User: How can a nanobody grip a site where small polar side chains and exposed backbone lie among a few hydrophobic patches? The target is a halocyanin domain-containing protein from Halobacteria.

Target: MEMSRRQILAGSGVALIGSIAGCLGGDDATGSDGNGGDTPTDEETDGNNSGNQEVADYLSEIANYDGINDRTDEGSVTVRNGAVDGAGQQFVFDPAAIRVSLGTDVTWEWVDSNSHSVTAEDETFDSSLISGEGETWAYTFDEPGTYLYYCIAHRALEQKGAIVVE

Starting nanobody: EVQLVESGGGLVQAGGSLRLSCAASGSISSFYIVGWYRQAPGKQRVVVASIFSDGRIHYSNSVKGRFTISRDNAKNTVYLQMNSLKPEDTAVYYCWLMSYSGTDYWGQGTQVTVSS

In silico complex, binder last:
Amino acid sequence: MEMSRRQILAGSGVALIGSIAGCLGGDDATGSDGNGGDTPTDEETDGNNSGNQEVADYLSEIANYDGINDRTDEGSVTVRNGAVDGAGQQFVFDPAAIRVSLGTDVTWEWVDSNSHSVTAEDETFDSSLISGEGETWAYTFDEPGTYLYYCIAHRALEQKGAIVVE
Amino acid sequence: EVQLVESGGGLVQAGGSLRLSCAASGSISSFYIVGWYRQAPGKQRVVVASIFSDGRIHYSNSVKGRFTISRDNAKNTVYLQMNSLKPEDTAVYYCWLMSYSGTDYWGQGTQVTVSS
């Protein structure tokens, strides 16, 4: 567990930062590489940083969320709709979060007999409610961004997912 | 367990009207969503109209302005008034309820056929 463990410290907004040159020993000058470990308080381009934090916030109560699953090497990806996770929680999207490249076809497959939808929070896409095990709905992601989505029927039961498109 | 019985389907000419009814064997006011789905030949079964417990009503784009969903909690009945019917509305229409725990309840369906 490399740099990410140390990145959860609250950023100190200390305006009184000592001199940049001649740091007197002891300071954690190389504790992190000081590179891709973006500080959560920096106002950088909101693409990656906003997307990663936005997904983590959105899926914070989702038991089968354990990070964004990288599928950028695949031209098509299937997400199971209405799955049961390893703890027995019903009505999940599996995987809960994926990262895909521009132009990737994502297909949701209904794996139970319940009504589900794939509905974007920003209204970019909406399958409507569909019912039937084995039914599918697909969307091709042509614009980069973070797409938070949910099932209209089961949103209160935390049926939520995310697609990060790069 | 709730039982749902649809009625009011049938054959109608384009431009005509039908009113579907769904009688529930239990209280519909205790459900999170009440609504109607339809399934046309060779198509997926999809929502047409729904009423949420907070009063929100949603219509699919294909029926907005032509169909009206309503409910009568005292009679445990859900209605779908279908006006200006088109051949594309030909389908089996299903009454549907969803509990707060996410459980779906379905009727057996009623056929609506719109001839040109």
């Amino acid at each position: 567990m490399e740099m990410s463990r140390r990145q959860i410290l609250a950023g100190s907004g200390v305006a009184l930062i000592g001199s940049i040159a001649g740091c007197l020993g002891g300071d954690d000058a190389t504790g992190s590489d000081g590179n891709g470990g973006d500080t959560p308080t920096d106002e950088e381009t909101d693409g990656n940083n906003s997307g990663n934090q936005e997904v983590a916030d959105y899926l914070s109560e989702i038991a089968n969320y354990d990070g964004i699953n990288d599928r950028t090497d695949e031209g098509s990806v299937t997400v199971r709709n209405g799955a049961v996770d390893g703890a027995g929680q019903q009505f999940v999207f599996d995987p809960a979060a994926i990262r895909v490249s521009l132009g990737t076809d994502v297909t949701w497959e209904w794996v139970d007999s319940n009504s589900h939808s794939v509905t974007a929070e920003d209204e970019t896409f909406d399958s409507s409610l569909i019912s039937g095990e084995g039914e599918t709905w697909a969307y091709t992601f042509d614009e980069p961004g973070t797409y938070l989505y949910y099932c209209i029927a089961h949103r209160a039961l935390e049926q939520k997912g995310a697609i990060v498109v790069e | 367990e709730v039982q749902l019985v649809e009625s009011g389907g049938g054959l109608v000419q384009a431009g005509g009207s039908l009113r579907l009814s769904c009688a529930a064997s239990g209280s519909i006011s205790s459900f999170y969503i009440v609504g109607w789905y339809r399934q046309a030949p060779g198509k997926q079964r999809v929502v047409v109209a729904s009423i949420f417990s907070d009063g929100r009503i949603h219509y699919s784009n294909s029926v907005k302005g032509r169909f009206t969903i309503s409910r009568d909690n005292a009679k445990n009945t859900v209605y779908l008034q279908m006006n200006s019917l088109k051949p594309e509305d030909t389908a089996v229409y299903y009454c549907w309820l969803m509990s707060y725990s996410g459980t779906d309840y379905w009727g057996q369906g009623t056929q609506v056929t719109v001839s040109s």

Reply: It has to pair the polar groups while covering nonpolar ones, such as the target's Leu129, Ile152 and Ala153. All structures and binding outcomes here are computed, not measured. Numbering is sequential along each chain, not by an antibody scheme, and mutations always refer to the binder.

User: What does G102L+D104N do in CDR3?

Reply: Gly102 hydrogen-bonds through its backbone to target His154, and Asp104 to the backbone and side chain of target Ser115. The variant scores far below the start. It has no reliable pose, and either mutation could be responsible.

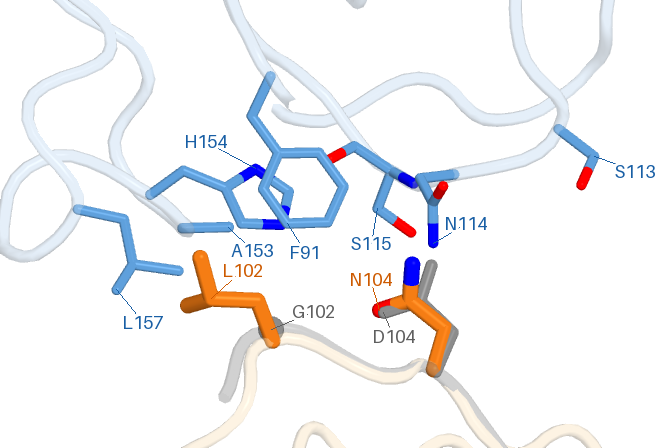
G102L+D104N near target Ser115 and His154, with old side chains gray, new ones orange and target residues blue. The close-ups each come from a single predicted structure, whose polar contacts are dashed; the discussion ignores those that don't recur across predictions.

User: And W96L+G102T?

Reply: Trp96 rests against target Ser115 and Leu129, while Gly102 bonds to target His154. A large predicted loss follows, with no dependable placement. A smaller side chain at 96 may leave a gap, or threonine may strain the loop.

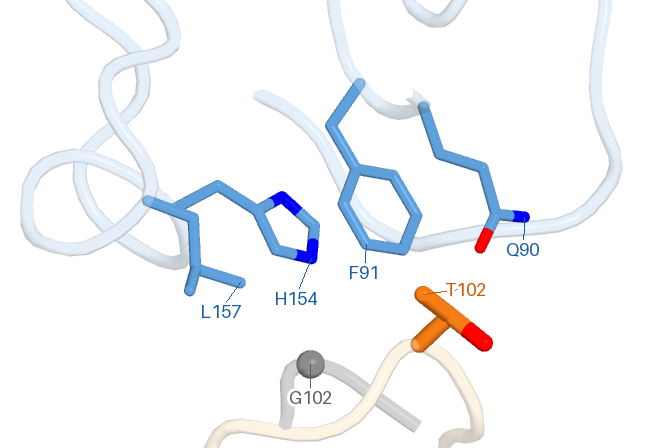
G102T near target Phe91, His154 and Leu157.

User: What about D104N alone?

Reply: This changes only the aspartate bonded to target Ser115. It scores far below the start, again without a trustworthy pose. Asparagine is nearly the same size but trades a charged acceptor oxygen for a donor group, so the carboxylate itself probably matters.

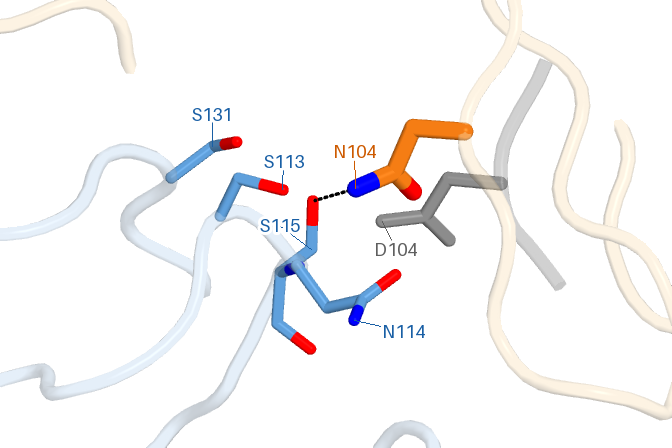
D104N beside target Asn114 and Ser115.

User: How does W96H+M98I fare?

Reply: Trp96 covers target Ser115 and Leu129, and Met98 lies against target Ala153 and His154. The predicted loss is large and the pose uncertain. The smaller ring or the branched isoleucine might spoil the packing.

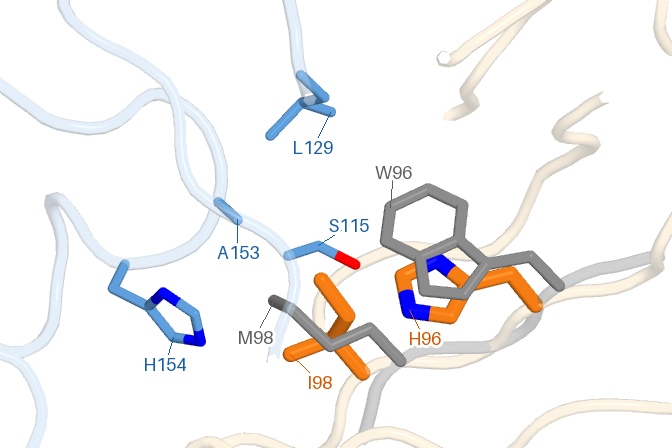
W96H+M98I near target Ser115, Leu129, Ala153 and His154.

User: What happens with H58D?

Reply: His58, in CDR2, has no consistent contact with the target. The variant scores above the start and becomes the incumbent. Asp58 makes no lasting contact either, so contacts leave the gain unexplained.

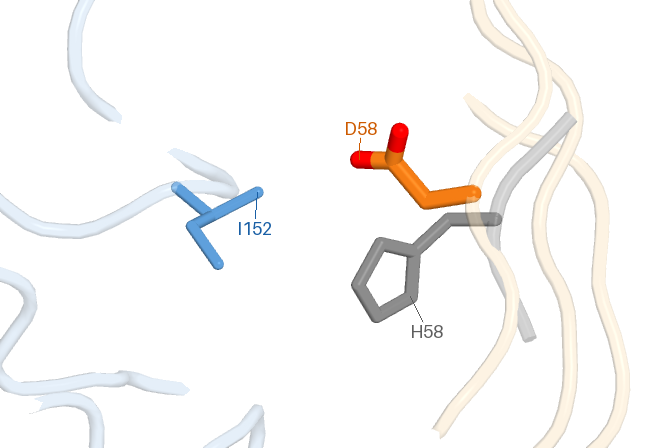
H58D with target Ile152.

User: With Asp58 in place, what about Y32F+S101W?

Reply: Tyr32 in CDR1 brushes target Ala153 and Ala156, and Ser101 grazes target Phe91 and Leu157. The pair brings a predicted loss. Phe32 settles against Ala153, but Trp101 only skims the same neighbors as serine, so its bulk may buy nothing.

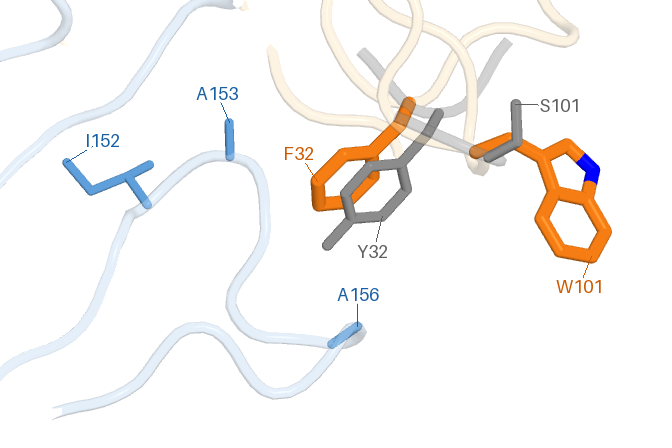
Y32F+S101W, with target Ile152, Ala153 and Ala156.

User: And Y32F+M98L?

Reply: Tyr32 again starts with light contacts, and Met98 sits on target Ala153 and His154. This is a predicted gain, and both mutations are kept. The pose shifts: Leu98 packs on Ala153, and Phe32 brushes target Ile152 and Ala153. Binder Ile33 loosens from Ala153, and Asp104 loses its bond to target Ser115's side chain. Leucine may suit the shifted fit, but its contribution is not isolated.

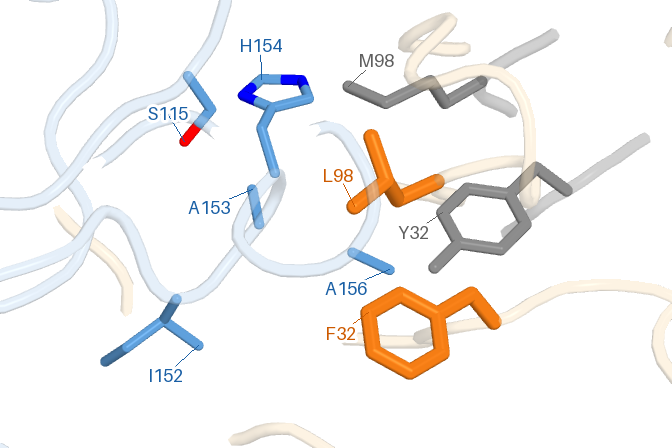
Y32F+M98L near target Ile152, Ala153 and His154.

User: What does S50I do?

Reply: Ser50 in CDR2 makes no regular target contact. The variant falls far below the incumbent in the predictions. Ile50 only just reaches target Leu129 and Ile152, and its branched bulk may disturb neighboring binder side chains.

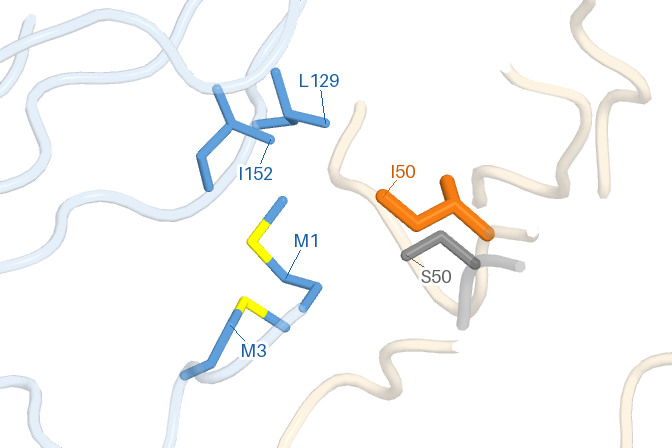
S50I near target Leu129 and Ile152.

User: What about I33L?

Reply: Ile33 now only grazes target Ala153. Leucine scores below it. The new side chain brushes target Leu129 instead, perhaps exchanging one light contact for a less useful one.

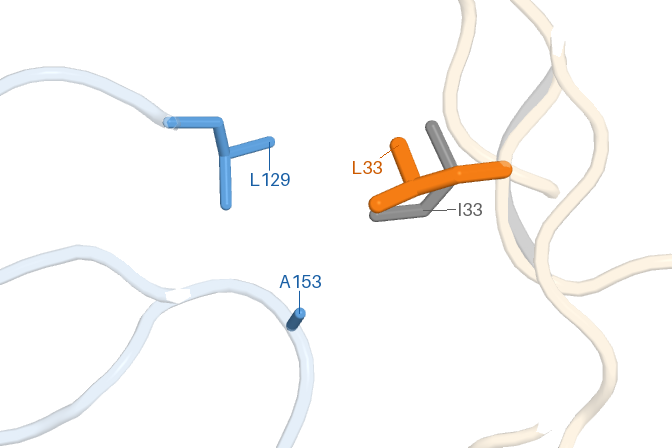
I33L with target Leu129 and Ala153.

User: How about D58F+G102L?

Reply: Asp58 has no stable contact, and Gly102 still bonds to target His154. The result is a large predicted loss with no reliable pose. Leu102 may crowd the loop, though removing Asp58 could also cost something.

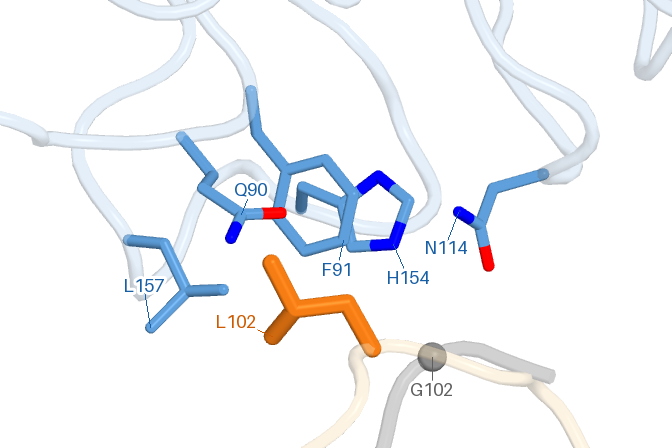
G102L near target Phe91, His154 and Leu157.

User: And F32Y+I33M?

Reply: Phe32 lightly touches target Ile152 and Ala153, and Ile33 just Ala153. The variant scores far above the incumbent and replaces it. The restored Tyr32 brushes Ala153, while Met33 reaches target Leu129, Ile152 and Ala153, all lightly. Binder Trp96 eases off target Ser115 and Leu129. Flexible methionine may span this patch better than either branched residue, but tyrosine's return could share the credit.

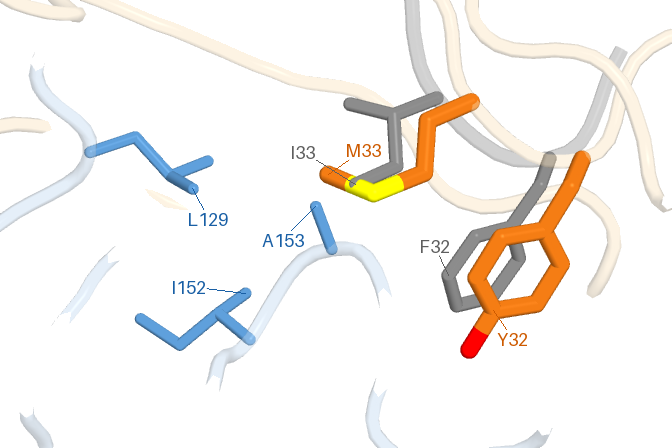
F32Y+I33M near target Leu129, Ile152 and Ala153.

User: What follows from M33I+G102D?

Reply: Met33 skims that nonpolar patch, and Gly102 holds its bond to target His154. Predicted binding drops sharply, leaving no credible pose. Losing methionine's reach or putting a charge at 102 could each explain it.

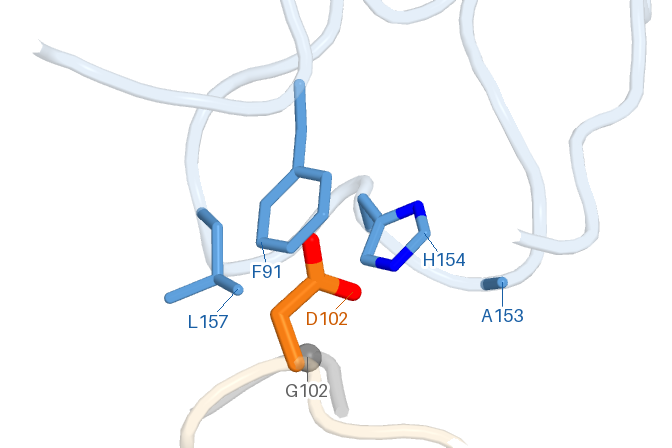
G102D near target Phe91, His154 and Leu157.

User: What about Y100L+G102T?

Reply: Tyr100 grazes target Leu157, and Gly102 bonds to target His154. This pair scores far below the incumbent. Leu100 makes no persistent contact, and Thr102 brushes target Phe91 without the His154 bond. The loop may need glycine's compactness or backbone freedom.

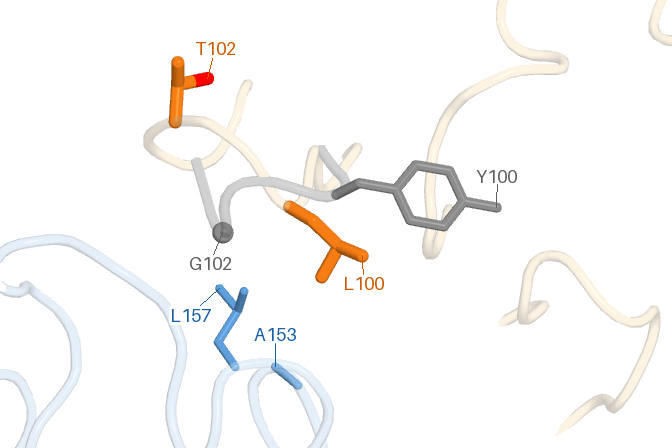
Y100L+G102T with target Ala153 and Leu157.

User: And T103D+D104E?

Reply: Thr103 brushes target Asn114, while Asp104 packs against it and bonds to target Ser115's backbone. The prediction is essentially unchanged, so the incumbent stays. Asp103 loses contact, but Glu104 packs on both target residues and bonds to Ser115's backbone and side chain. Binder Met33, Arg45 and Trp96 gain packing, while the bonds from Arg45 to target Ser131's side chain and from Gly102 to target His154 disappear. These changes plausibly cancel.

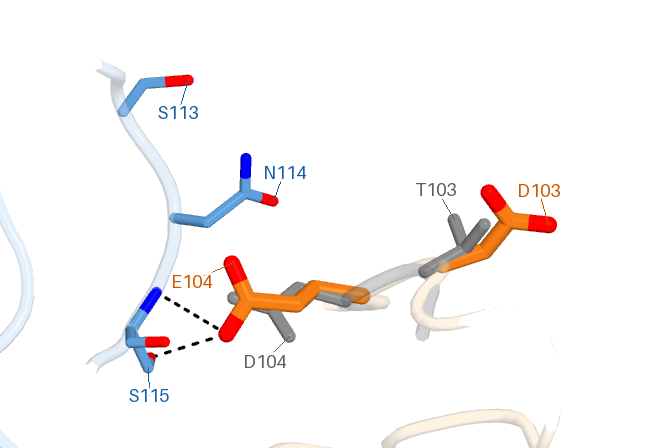
T103D+D104E near target Asn114 and Ser115.

User: How does S101T+D104K do?

Reply: Ser101 grazes target Phe91 and Leu157, and Asp104 engages target Asn114 and Ser115. A large predicted loss results, with the placement unresolved. Lysine's side chain cannot accept the hydrogen bond, a likely cause, although Thr101 may contribute.

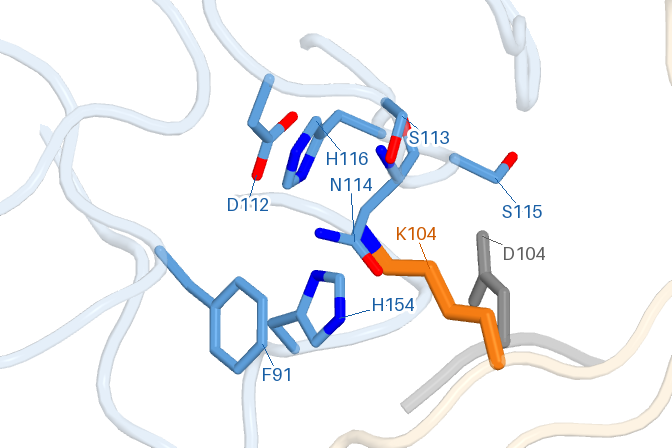
D104K near target Asn114 and Ser115.

User: What about W96E+D104H?

Reply: Trp96 lightly touches target Ser115 and Leu129, and Asp104 bonds to Ser115's backbone. The variant scores far below the incumbent. Glu96 bonds to Ser115, His104 packs on target Ser113 and Asn114 and bonds to the latter, and Met33 presses on Leu129. However, the Ser115 backbone bond goes, as do Arg45's bond to target Ser131's side chain and Gly102's to target His154. A carboxylate at 96 apparently cannot make up for these losses and the missing tryptophan.

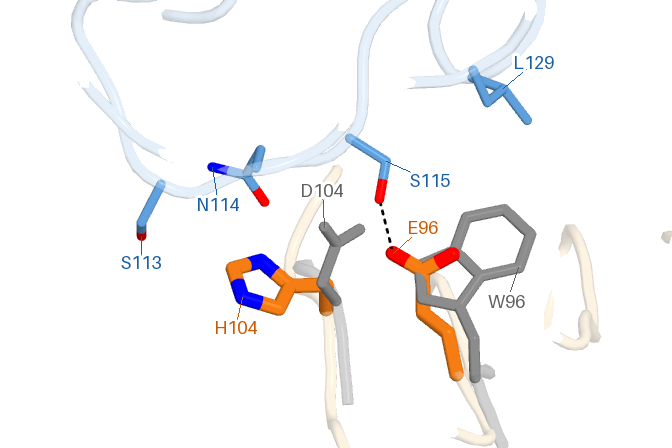
W96E+D104H near target Ser113, Asn114, Ser115 and Leu129.

User: Which design is best overall, and what does this target want?

Reply: The best carries I33M+H58D+M98L and scores far above the start, with a confidently modelled interface.

Final nanobody: EVQLVESGGGLVQAGGSLRLSCAASGSISSFYMVGWYRQAPGKQRVVVASIFSDGRIDYSNSVKGRFTISRDNAKNTVYLQMNSLKPEDTAVYYCWLLSYSGTDYWGQGTQVTVSS

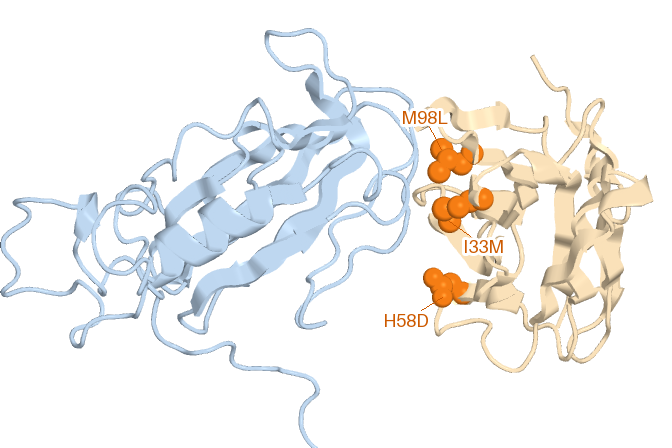
The final complex, with the target pale blue, the binder pale orange and the I33M+H58D+M98L side chains as orange spheres.

Framework residues, never varied here, carry much of the predicted interface. Arg45 and Val47 pair backbone to backbone with target Ser131 and Leu129, and Gln44 bonds to target Glu135 and Thr136. Tyr37 bonds to target Ser115 and covers Leu129, while Trp106 rests on Ser131.

In the loops, the predictions favor a carboxylate at 104 facing target Ser115 and glycine at 102 beside target His154. They also favor nonpolar cover for target Ile152 and Ala153 from Phe52, Leu98 and a flexible Met33, with Tyr32 alongside. Asp58 helps for reasons the contacts do not reveal.

They disfavor asparagine at 104, isoleucine at 50 and leucine at 33. Lysine or histidine at 104, and every replacement tried for Trp96 or Gly102, also look best avoided, though those appear only in paired mutations.